# Shaping a helical minibinder against phosphopantetheine adenylyltransferase

A protein surface that mixes charged and oily groups poses an awkward chemical problem. Covering the oily groups is favorable, but any charge stripped of water along the way needs a new partner. This site on bacterial phosphopantetheine adenylyltransferase, an enzyme of coenzyme A biosynthesis, presented such a mixture to a 92-residue minibinder.

Target sequence: MKAIYPGSFDPVTNGHIDIVKRASEFFDEIIVAVMINSKKQYLFSLKERRKLIEDSFENNKKVKVDTFEGLLVDYMREHNYRAIIKGLRTVTDFGYEAQMALTNKNLYKESETFFIHSQEKYSFLSSSIVKEVYLNDGKLSNYIPDHVEKALLEKIQTTKND

Starting binder sequence: SSELENDKELMRDLEIAYNEAKLGRLSKEVKEAYTKYAKYYKNRSKKAIKKLKKELKEKGGNPEIAKLLKEKIKARKKLIKMSKKVLKVLAQ

Predicted structure:
Amino acid sequence: MKAIYPGSFDPVTNGHIDIVKRASEFFDEIIVAVMINSKKQYLFSLKERRKLIEDSFENNKKVKVDTFEGLLVDYMREHNYRAIIKGLRTVTDFGYEAQMALTNKNLYKESETFFIHSQEKYSFLSSSIVKEVYLNDGKLSNYIPDHVEKALLEKIQTTKND
Amino acid sequence: SSELENDKELMRDLEIAYNEAKLGRLSKEVKEAYTKYAKYYKNRSKKAIKKLKKELKEKGGNPEIAKLLKEKIKARKKLIKMSKKVLKVLAQ
Repeated sequence: MKAIYPGSFDPVTNGHIDIVKRASEFFDEIIVAVMINSKKQYLFSLKERRKLIEDSFENNKKVKVDTFEGLLVDYMREHNYRAIIKGLRTVTDFGYEAQMALTNKNLYKESETFFIHSQEKYSFLSSSIVKEVYLNDGKLSNYIPDHVEKALLEKIQTTKND
Repeated sequence: SSELENDKELMRDLEIAYNEAKLGRLSKEVKEAYTKYAKYYKNRSKKAIKKLKKELKEKGGNPEIAKLLKEKIKARKKLIKMSKKVLKVLAQ
């Protein structure tokens, strides 16, 4: 069975990578599905986000990367995908994610959402926190892949020169 | 709109930090990360409010611009308040 792991991944973090690694123990294939939202400003382009994810999983043949725009359930129905993977960091995350899971189930009744609880060390971690820390000259080197950190530092340097 | 959407994500992260800190089961590493995040975001939001208030004085004659700037200031004040709550709980 294939499972979909949706998100913006702007950028991918070790929290996301941990979820994909653990989900791959239970599914034959994990599709990391990068969301396109034309109304949202991203730090990384779609091409950059896709590449950063691909480089994080180059040694895992179970992981594929795809992109979608619009409703997740429409993308899933089009490809006959049924399983959604979502990470849960805390009980607070569950409130937000459970409502989305209910909505997705109502829109695509053949779908199911599977939650994987984050390791405690990643419970604070989000792409938003990573971006905020690096934009303020901080580092979270143990919480992102080295190639993601390099890309963050390069992106910030380019922004300062402009 | 994209600034407001990013603020919602950061507010969610601060709410998570607050609720986890109240439970009192955070490892030292996570506690330090939440403290750092809350301090960074609080200080940045304070700077943003100062800039927004200056812009409101300069451009606030237009009612639509004034309304938008006041909404942005209100959102930043909410983020500062939550950041302070997080820091207070973590200091216990």

Every complex described here was modelled, so the binding outcomes are predictions rather than measurements. Each round applied a set of binder edits to the running best, which at first was the starting design. That design had no reliable placement on the target.

## The binder's first helix and its neighbors

Round 1 combined Glu9→Gln, Glu20→Ser and Ser27→Arg, and gave a poorer predicted binder. The edits removed two negative charges from the first helix and added a positive one in the following loop. That shift may have suited the site badly, but with neither design placed reliably, no contact could explain the result.

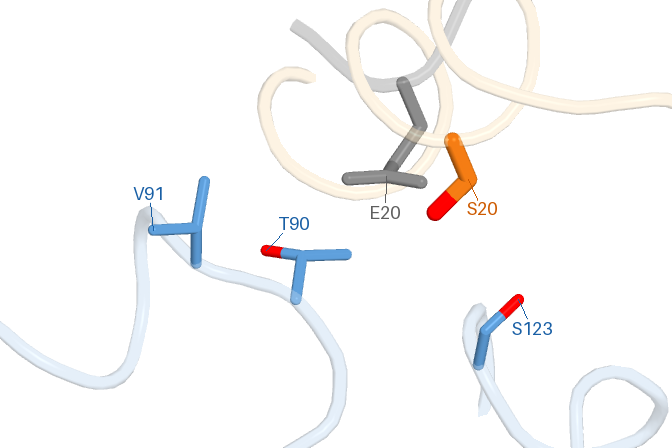
Glu20→Ser near target Thr90, Val91 and Ser123, with the old side chain in gray, the new one in orange and target residues in blue. Only one of the repeated predictions is pictured each time, with dashes for its possible hydrogen bonds; only those that persist from model to model count as bonds in the text.

In round 2, Arg12→Tyr and Ile16→Trp ranked worse than the start. Both put large aromatic rings on the first helix, about one turn apart. Such rings can bury plenty of surface when there is room for them, but these brought no settled binding position.

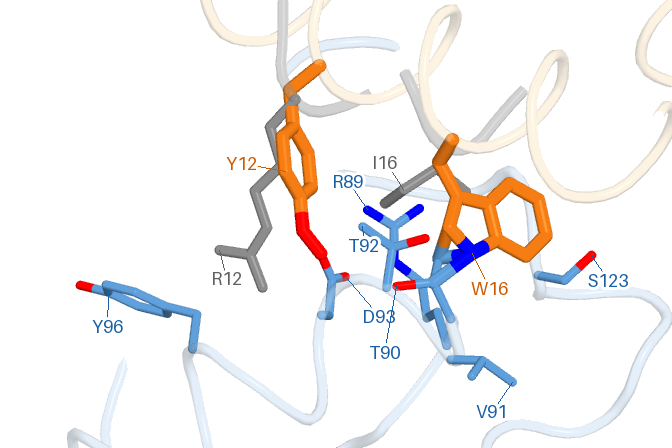
Ile16→Trp and Arg12→Tyr, with target residues including Arg89, Thr92 and Tyr96.

Round 3 tried Ser2→Tyr and Tyr37→Phe, and the ranking stayed about level. This variant did have contacts that could be read. Binder Tyr2 lay against target Gln41 and Leu43, while binder Phe37, on the second helix, met the hydrophobic side chains of target Phe124, Ile129 and Leu140. These chemically reasonable pairings brought no clear gain, and neither edit was carried forward.

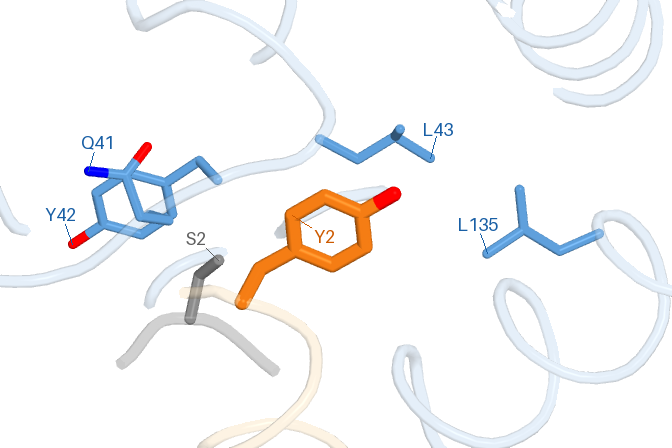
Ser2→Tyr near target Gln41, Tyr42, Leu43 and Leu135, with the old binder laid onto the new pose.

Glu15→Tyr and Glu20→Gln made a poorer predicted binder in round 4. Glutamine keeps roughly the shape of glutamate without its charge, while tyrosine changes both. The binder's position remained uncertain, so the cost of losing charge could not be separated from that of adding bulk.

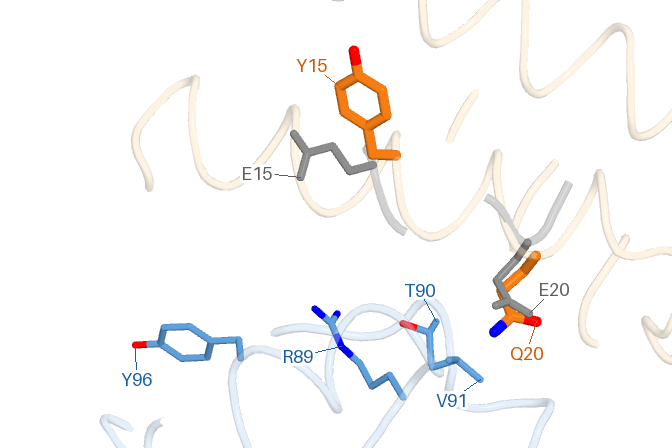
Glu20→Gln and Glu15→Tyr beside target Arg89, Thr90, Val91 and Tyr96.

## Along the first and second helices

Round 5 paired Glu20→Ala with Tyr34→Ile and ranked worse. Each edit removed a group able to form hydrogen bonds, and the second also exchanged a flat ring for a branched side chain. There were no dependable contacts to show which loss mattered.

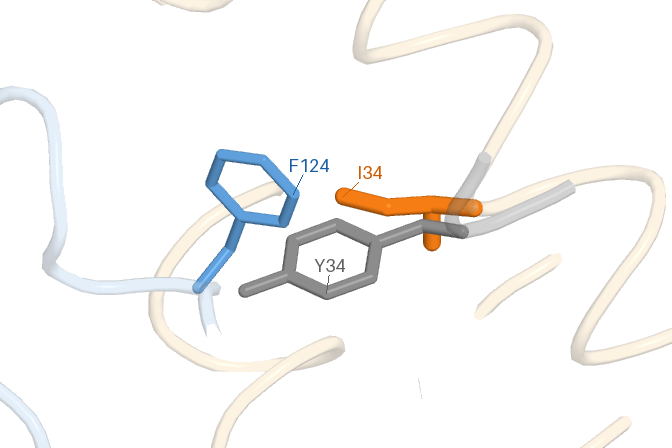
Tyr34→Ile beside target Phe124, with the old binder superimposed on the new pose.

In round 6, Val30→Ile, Ala33→Met and Tyr34→Gln produced a poorer predicted binder. Two side chains on the second helix grew, and an aromatic neighbor became a polar amide. This was another setback involving binder Tyr34, which hinted that its ring was useful, although the model offered no firm arrangement to confirm it.

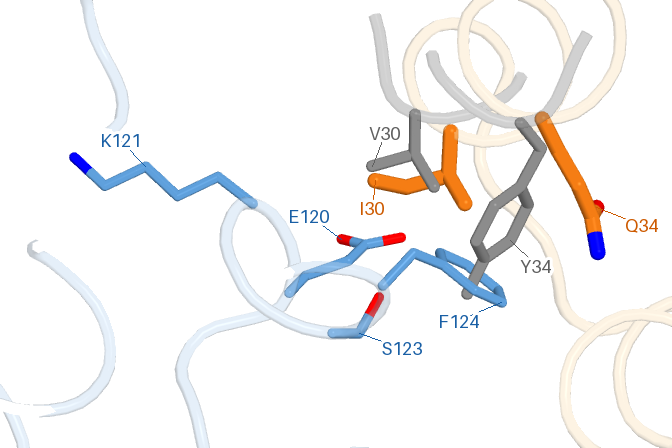
Val30→Ile and Tyr34→Gln with target Glu120, Lys121, Ser123 and Phe124.

Round 7 introduced Arg12→Lys and Ile16→Glu, and the variant ranked worse. Lysine retained the positive charge but lacked arginine's broad hydrogen-bonding tip, and glutamate put a charge where there had been only hydrocarbon. The structure was too uncertain to implicate either one.

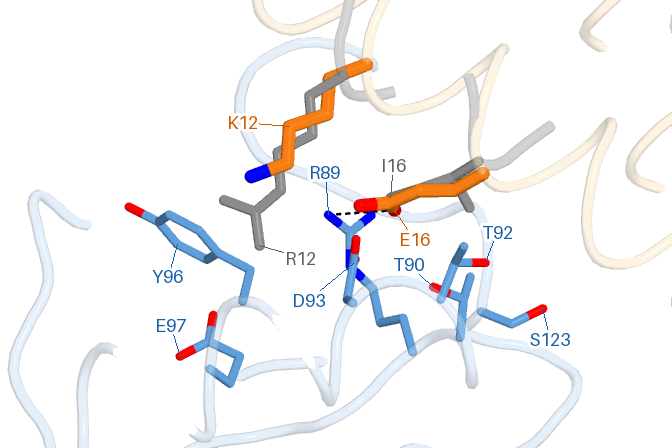
Ile16→Glu and Arg12→Lys among target residues including Arg89, Thr92, Asp93 and Glu97.

With Leu10→Phe, Arg12→Gly and Glu20→Val, round 8 yielded a poorer predicted binder. Glycine and valine both favor helices less than the residues they replaced, so the first helix may have been destabilized. That was an inference from general chemistry, since the binder again lacked a well-defined seat.

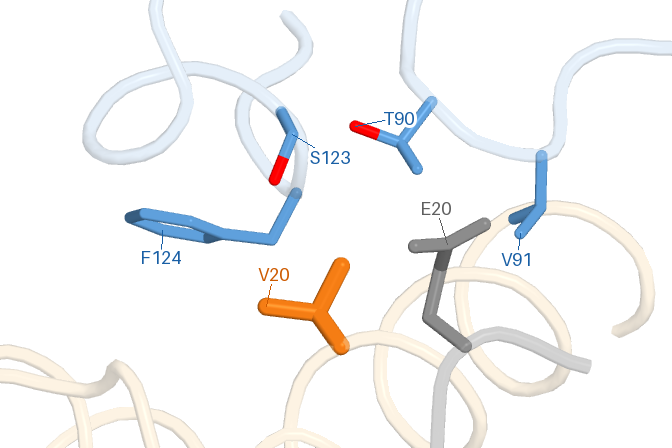
Glu20→Val near target Thr90, Val91, Ser123 and Phe124.

Round 9 brought Asn19→Ser, Glu20→Thr and Arg44→His, and ranked worse, leaving the start as the running best. No trustworthy contacts emerged. By now, however, serine, glutamine, alanine, valine and threonine at binder position 20 had all accompanied a decline. The pattern suggested a role for the carboxylate, though every replacement had come with other edits.

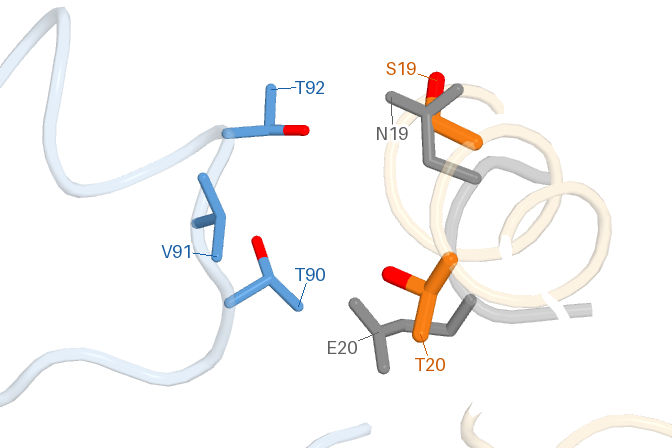
Glu20→Thr and Asn19→Ser alongside target Thr90, Val91 and Thr92.

In round 10, Glu3→Asn and Ala33→Val gave a far better predicted binder, which became the running best. The complex now had a defined arrangement. Binder Asn3 formed a hydrogen bond to the backbone of target Lys39 and rested against target Gln41, while binder Val33 touched the ring of target Phe124. A short amide suits an exposed backbone, and a small hydrocarbon suits an aromatic surface, so either edit or both could have helped.

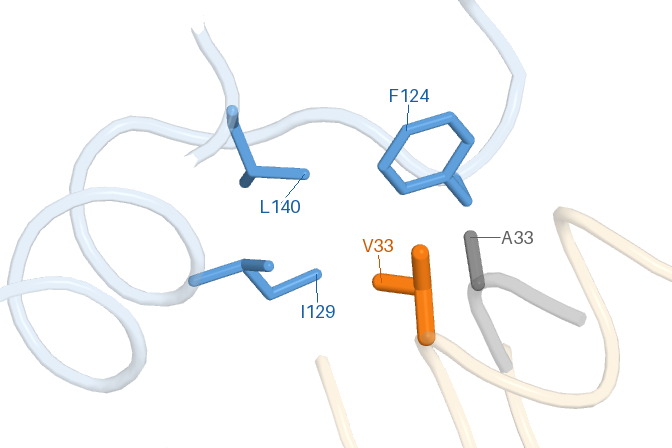
Ala33→Val with target Phe124, Ile129 and Leu140.

## The target helix around Glu132

Round 11 applied Tyr37→Phe, Tyr40→Ala and Tyr41→Thr, and the modelled interface improved greatly. All three edits were carried forward. Binder Phe37 kept the tyrosine's contact with target Ile129 and also reached target Glu132. Binder Ala40 still met target Glu132 and Asn136 but gave up target Val133. Where binder Tyr41 had simply leaned on target Glu132, threonine made a hydrogen bond to it.

Elsewhere, binder Leu10 gained contact with target Glu132, and binder Val33 with target Leu140 and Tyr143. Binder Arg12 lost a salt bridge to target Glu97 but also escaped the like charge of target Arg89, and binder Asn19 lost a hydrogen bond to target Thr92. Three bulky tyrosines may have kept the second helix from settling against the target, although no single edit could be credited.

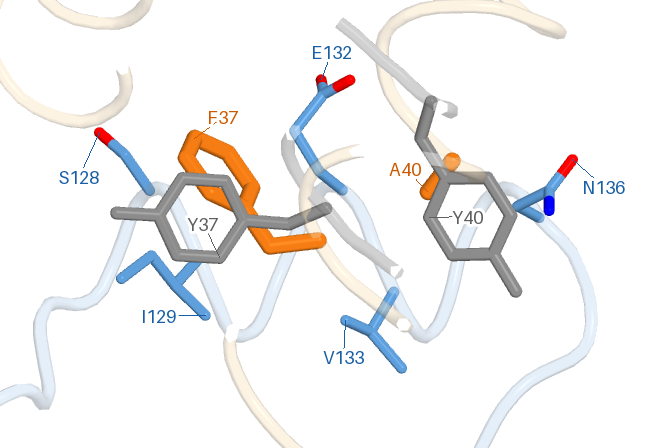
Tyr40→Ala and Tyr37→Phe facing target Ser128, Ile129, Glu132, Val133 and Asn136.

Ser1→Leu and Arg44→Val ranked worse in round 12. Binder Arg44 had stretched along target Glu132, Leu135 and Asn136, forming a salt bridge with the glutamate. Valine kept only the leucine contact. The hydrogen bond from binder Thr41 also disappeared, as did the packing of binder Asn6 and Lys36 against target Gln41 and Val133, respectively. Binder position 1 went from grazing target Gln41 to lying on target Leu135, and binder Leu10 picked up target Ser128. These gains probably could not offset depriving target Glu132 of two polar partners.

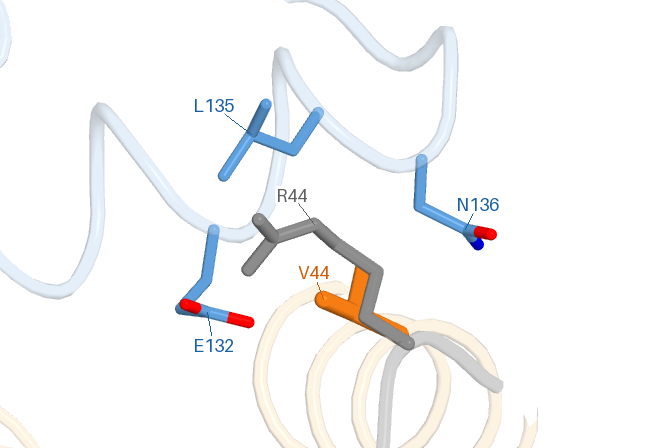
Arg44→Val beside target Glu132, Leu135 and Asn136.

## The target loop from Lys39 to Gln41

Round 13 tested Asn6→Asp and Lys39→Gln in the binder, and the modelled interface deteriorated. Binder Asn6 had sat against target Gln41 and hydrogen-bonded to its backbone, whereas aspartate only brushed target Lys40 and Gln41. Binder Glu5 also lost contact with target Lys39. The binder's own position 39 hardly reached target Asn136 in either form. Aspartate lacks asparagine's side-chain hydrogen-bond donor, which may explain the looser fit at this loop.

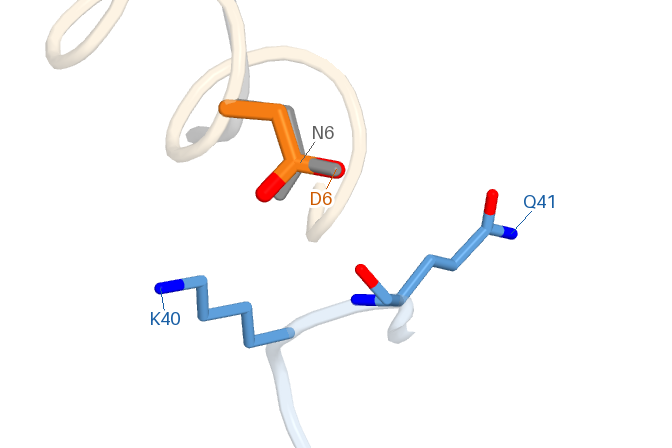
Asn6→Asp next to target Lys40 and Gln41.

In round 14, Asn6→Tyr and Ile16→Asn ranked about the same as the running best and were not kept. Binder Tyr6 left target Gln41 for target Ser128, Lys131 and Glu132, forming a hydrogen bond to the last. Binder position 16 traded packing against target Thr92 for contact and a hydrogen bond with target Thr90, and binder Glu5 lost touch with target Lys40. The new interactions seemed to balance the lost ones, since tyrosine, unlike aspartate, had found other partners.

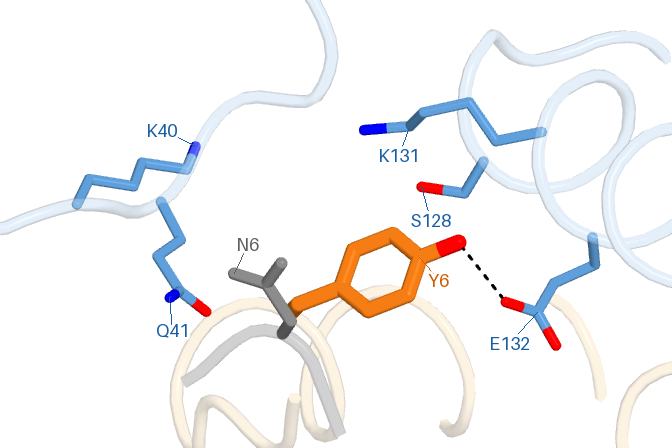
Asn6→Tyr with target Lys40, Gln41, Ser128, Lys131 and Glu132.

## The hydrophobic patch around target Phe124

Round 15 combined Asn3→Gln, Val33→Ile and Phe37→Tyr, and gave a far poorer predicted binder. Although only one methylene longer than asparagine, binder Gln3 made no persistent contact, losing both target Gln41 and the backbone bond to target Lys39. Binder Ile33 added target Phe124 to its existing partners, and binder Tyr37 still touched target Ile129 and Glu132.

Hydrogen bonds from binder Lys36 to the target Lys139 backbone and from binder Thr41 to target Glu132 also vanished. In exchange, binder Ser2 met target Lys40 and Gln41, and binder Asn19 regained its bond to target Thr92. Three small enlargements may together have shifted the binder out of good hydrogen-bonding geometry.

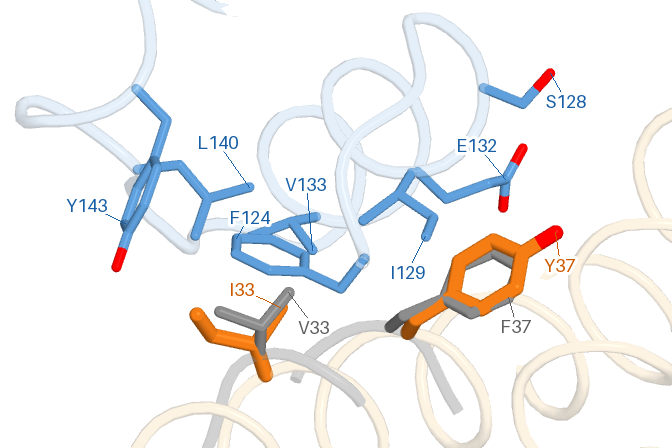
Val33→Ile and Phe37→Tyr among target residues including Phe124, Ile129, Glu132, Leu140 and Tyr143.

With Val33→Ala and Asn43→Ser, round 16 ranked better and became the running best. Binder Ala33 touched target Phe124, whereas valine had touched target Leu140 and Tyr143. Binder position 43 stayed at the fringe of target Asn136. These contacts did not readily explain the gain. Valine at position 33 was evidently dispensable here, which pointed indirectly to binder Asn3 as a contributor in round 10.

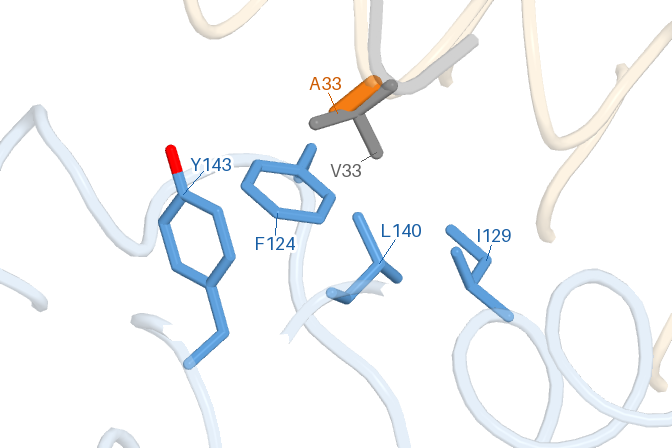
Val33→Ala near target Phe124, Ile129, Leu140 and Tyr143.

Round 17 made the edits Val30→Gly, Ala33→Val and Ile65→Glu, and the ranking was essentially unchanged, so none was retained. Glycine gave up most of binder position 30's contact with target Phe124. Meanwhile, binder Val33 reached target Leu140 and Tyr143 as well as Phe124, and binder Tyr34 gained target Ile129. Position 65, on the binder's third helix, had no lasting target contact before or after. Packing lost in one place may have been recovered in another.

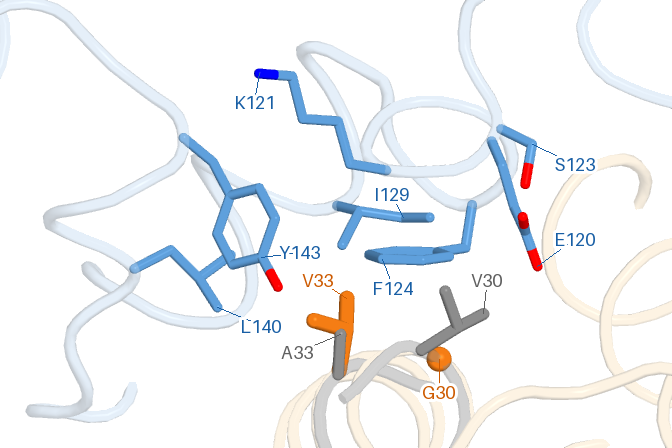
Ala33→Val and Val30→Gly with target residues including Phe124, Ile129, Leu140 and Tyr143.

## The interface as a whole

The best design overall came from round 16. It ranked far better than the start and had a confidently predicted interface, carrying Glu3→Asn, Tyr37→Phe, Tyr40→Ala, Tyr41→Thr and Asn43→Ser.

Final binder sequence: SSNLENDKELMRDLEIAYNEAKLGRLSKEVKEAYTKFAKATKSRSKKAIKKLKKELKEKGGNPEIAKLLKEKIKARKKLIKMSKKVLKVLAQ

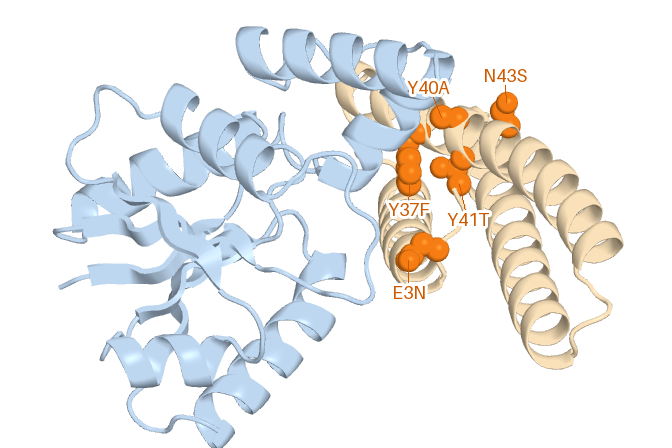
The whole final complex, with the target in pale blue, the binder in pale orange and the side chains that differ from the start as orange spheres.

Along the binder's opening loop and first helix, the predictions favored well-placed polar groups. Asn3 and Asn6 hydrogen-bonded to the backbone of target Lys39 and Gln41. Binder Glu9 and Asp13 formed salt bridges with target Lys40 and Arg89, and binder Glu20 hydrogen-bonded to target Thr92. Binder Arg12 and Ile16 added packing against target Tyr96 and Thr92.

On the second helix, they favored hydrophobic cover beside a well-partnered charge. Binder Val30, Ala33 and Tyr34 gathered around target Phe124, and binder Phe37 lay on target Ile129. Target Glu132 was met by a small residue at binder position 40, a hydroxyl at 41 and arginine at 44.

Because the edits came in groups, the cautions are inferences too. The predictions favored avoiding a cluster of tyrosines at binder positions 37, 40 and 41, a longer amide at 3, an acid at 6, and the loss of binder Arg12, Glu20, Tyr34 or Arg44. Above all, they favored covering the hydrophobic patch while keeping polar partners for the target's loop backbone and its Glu132.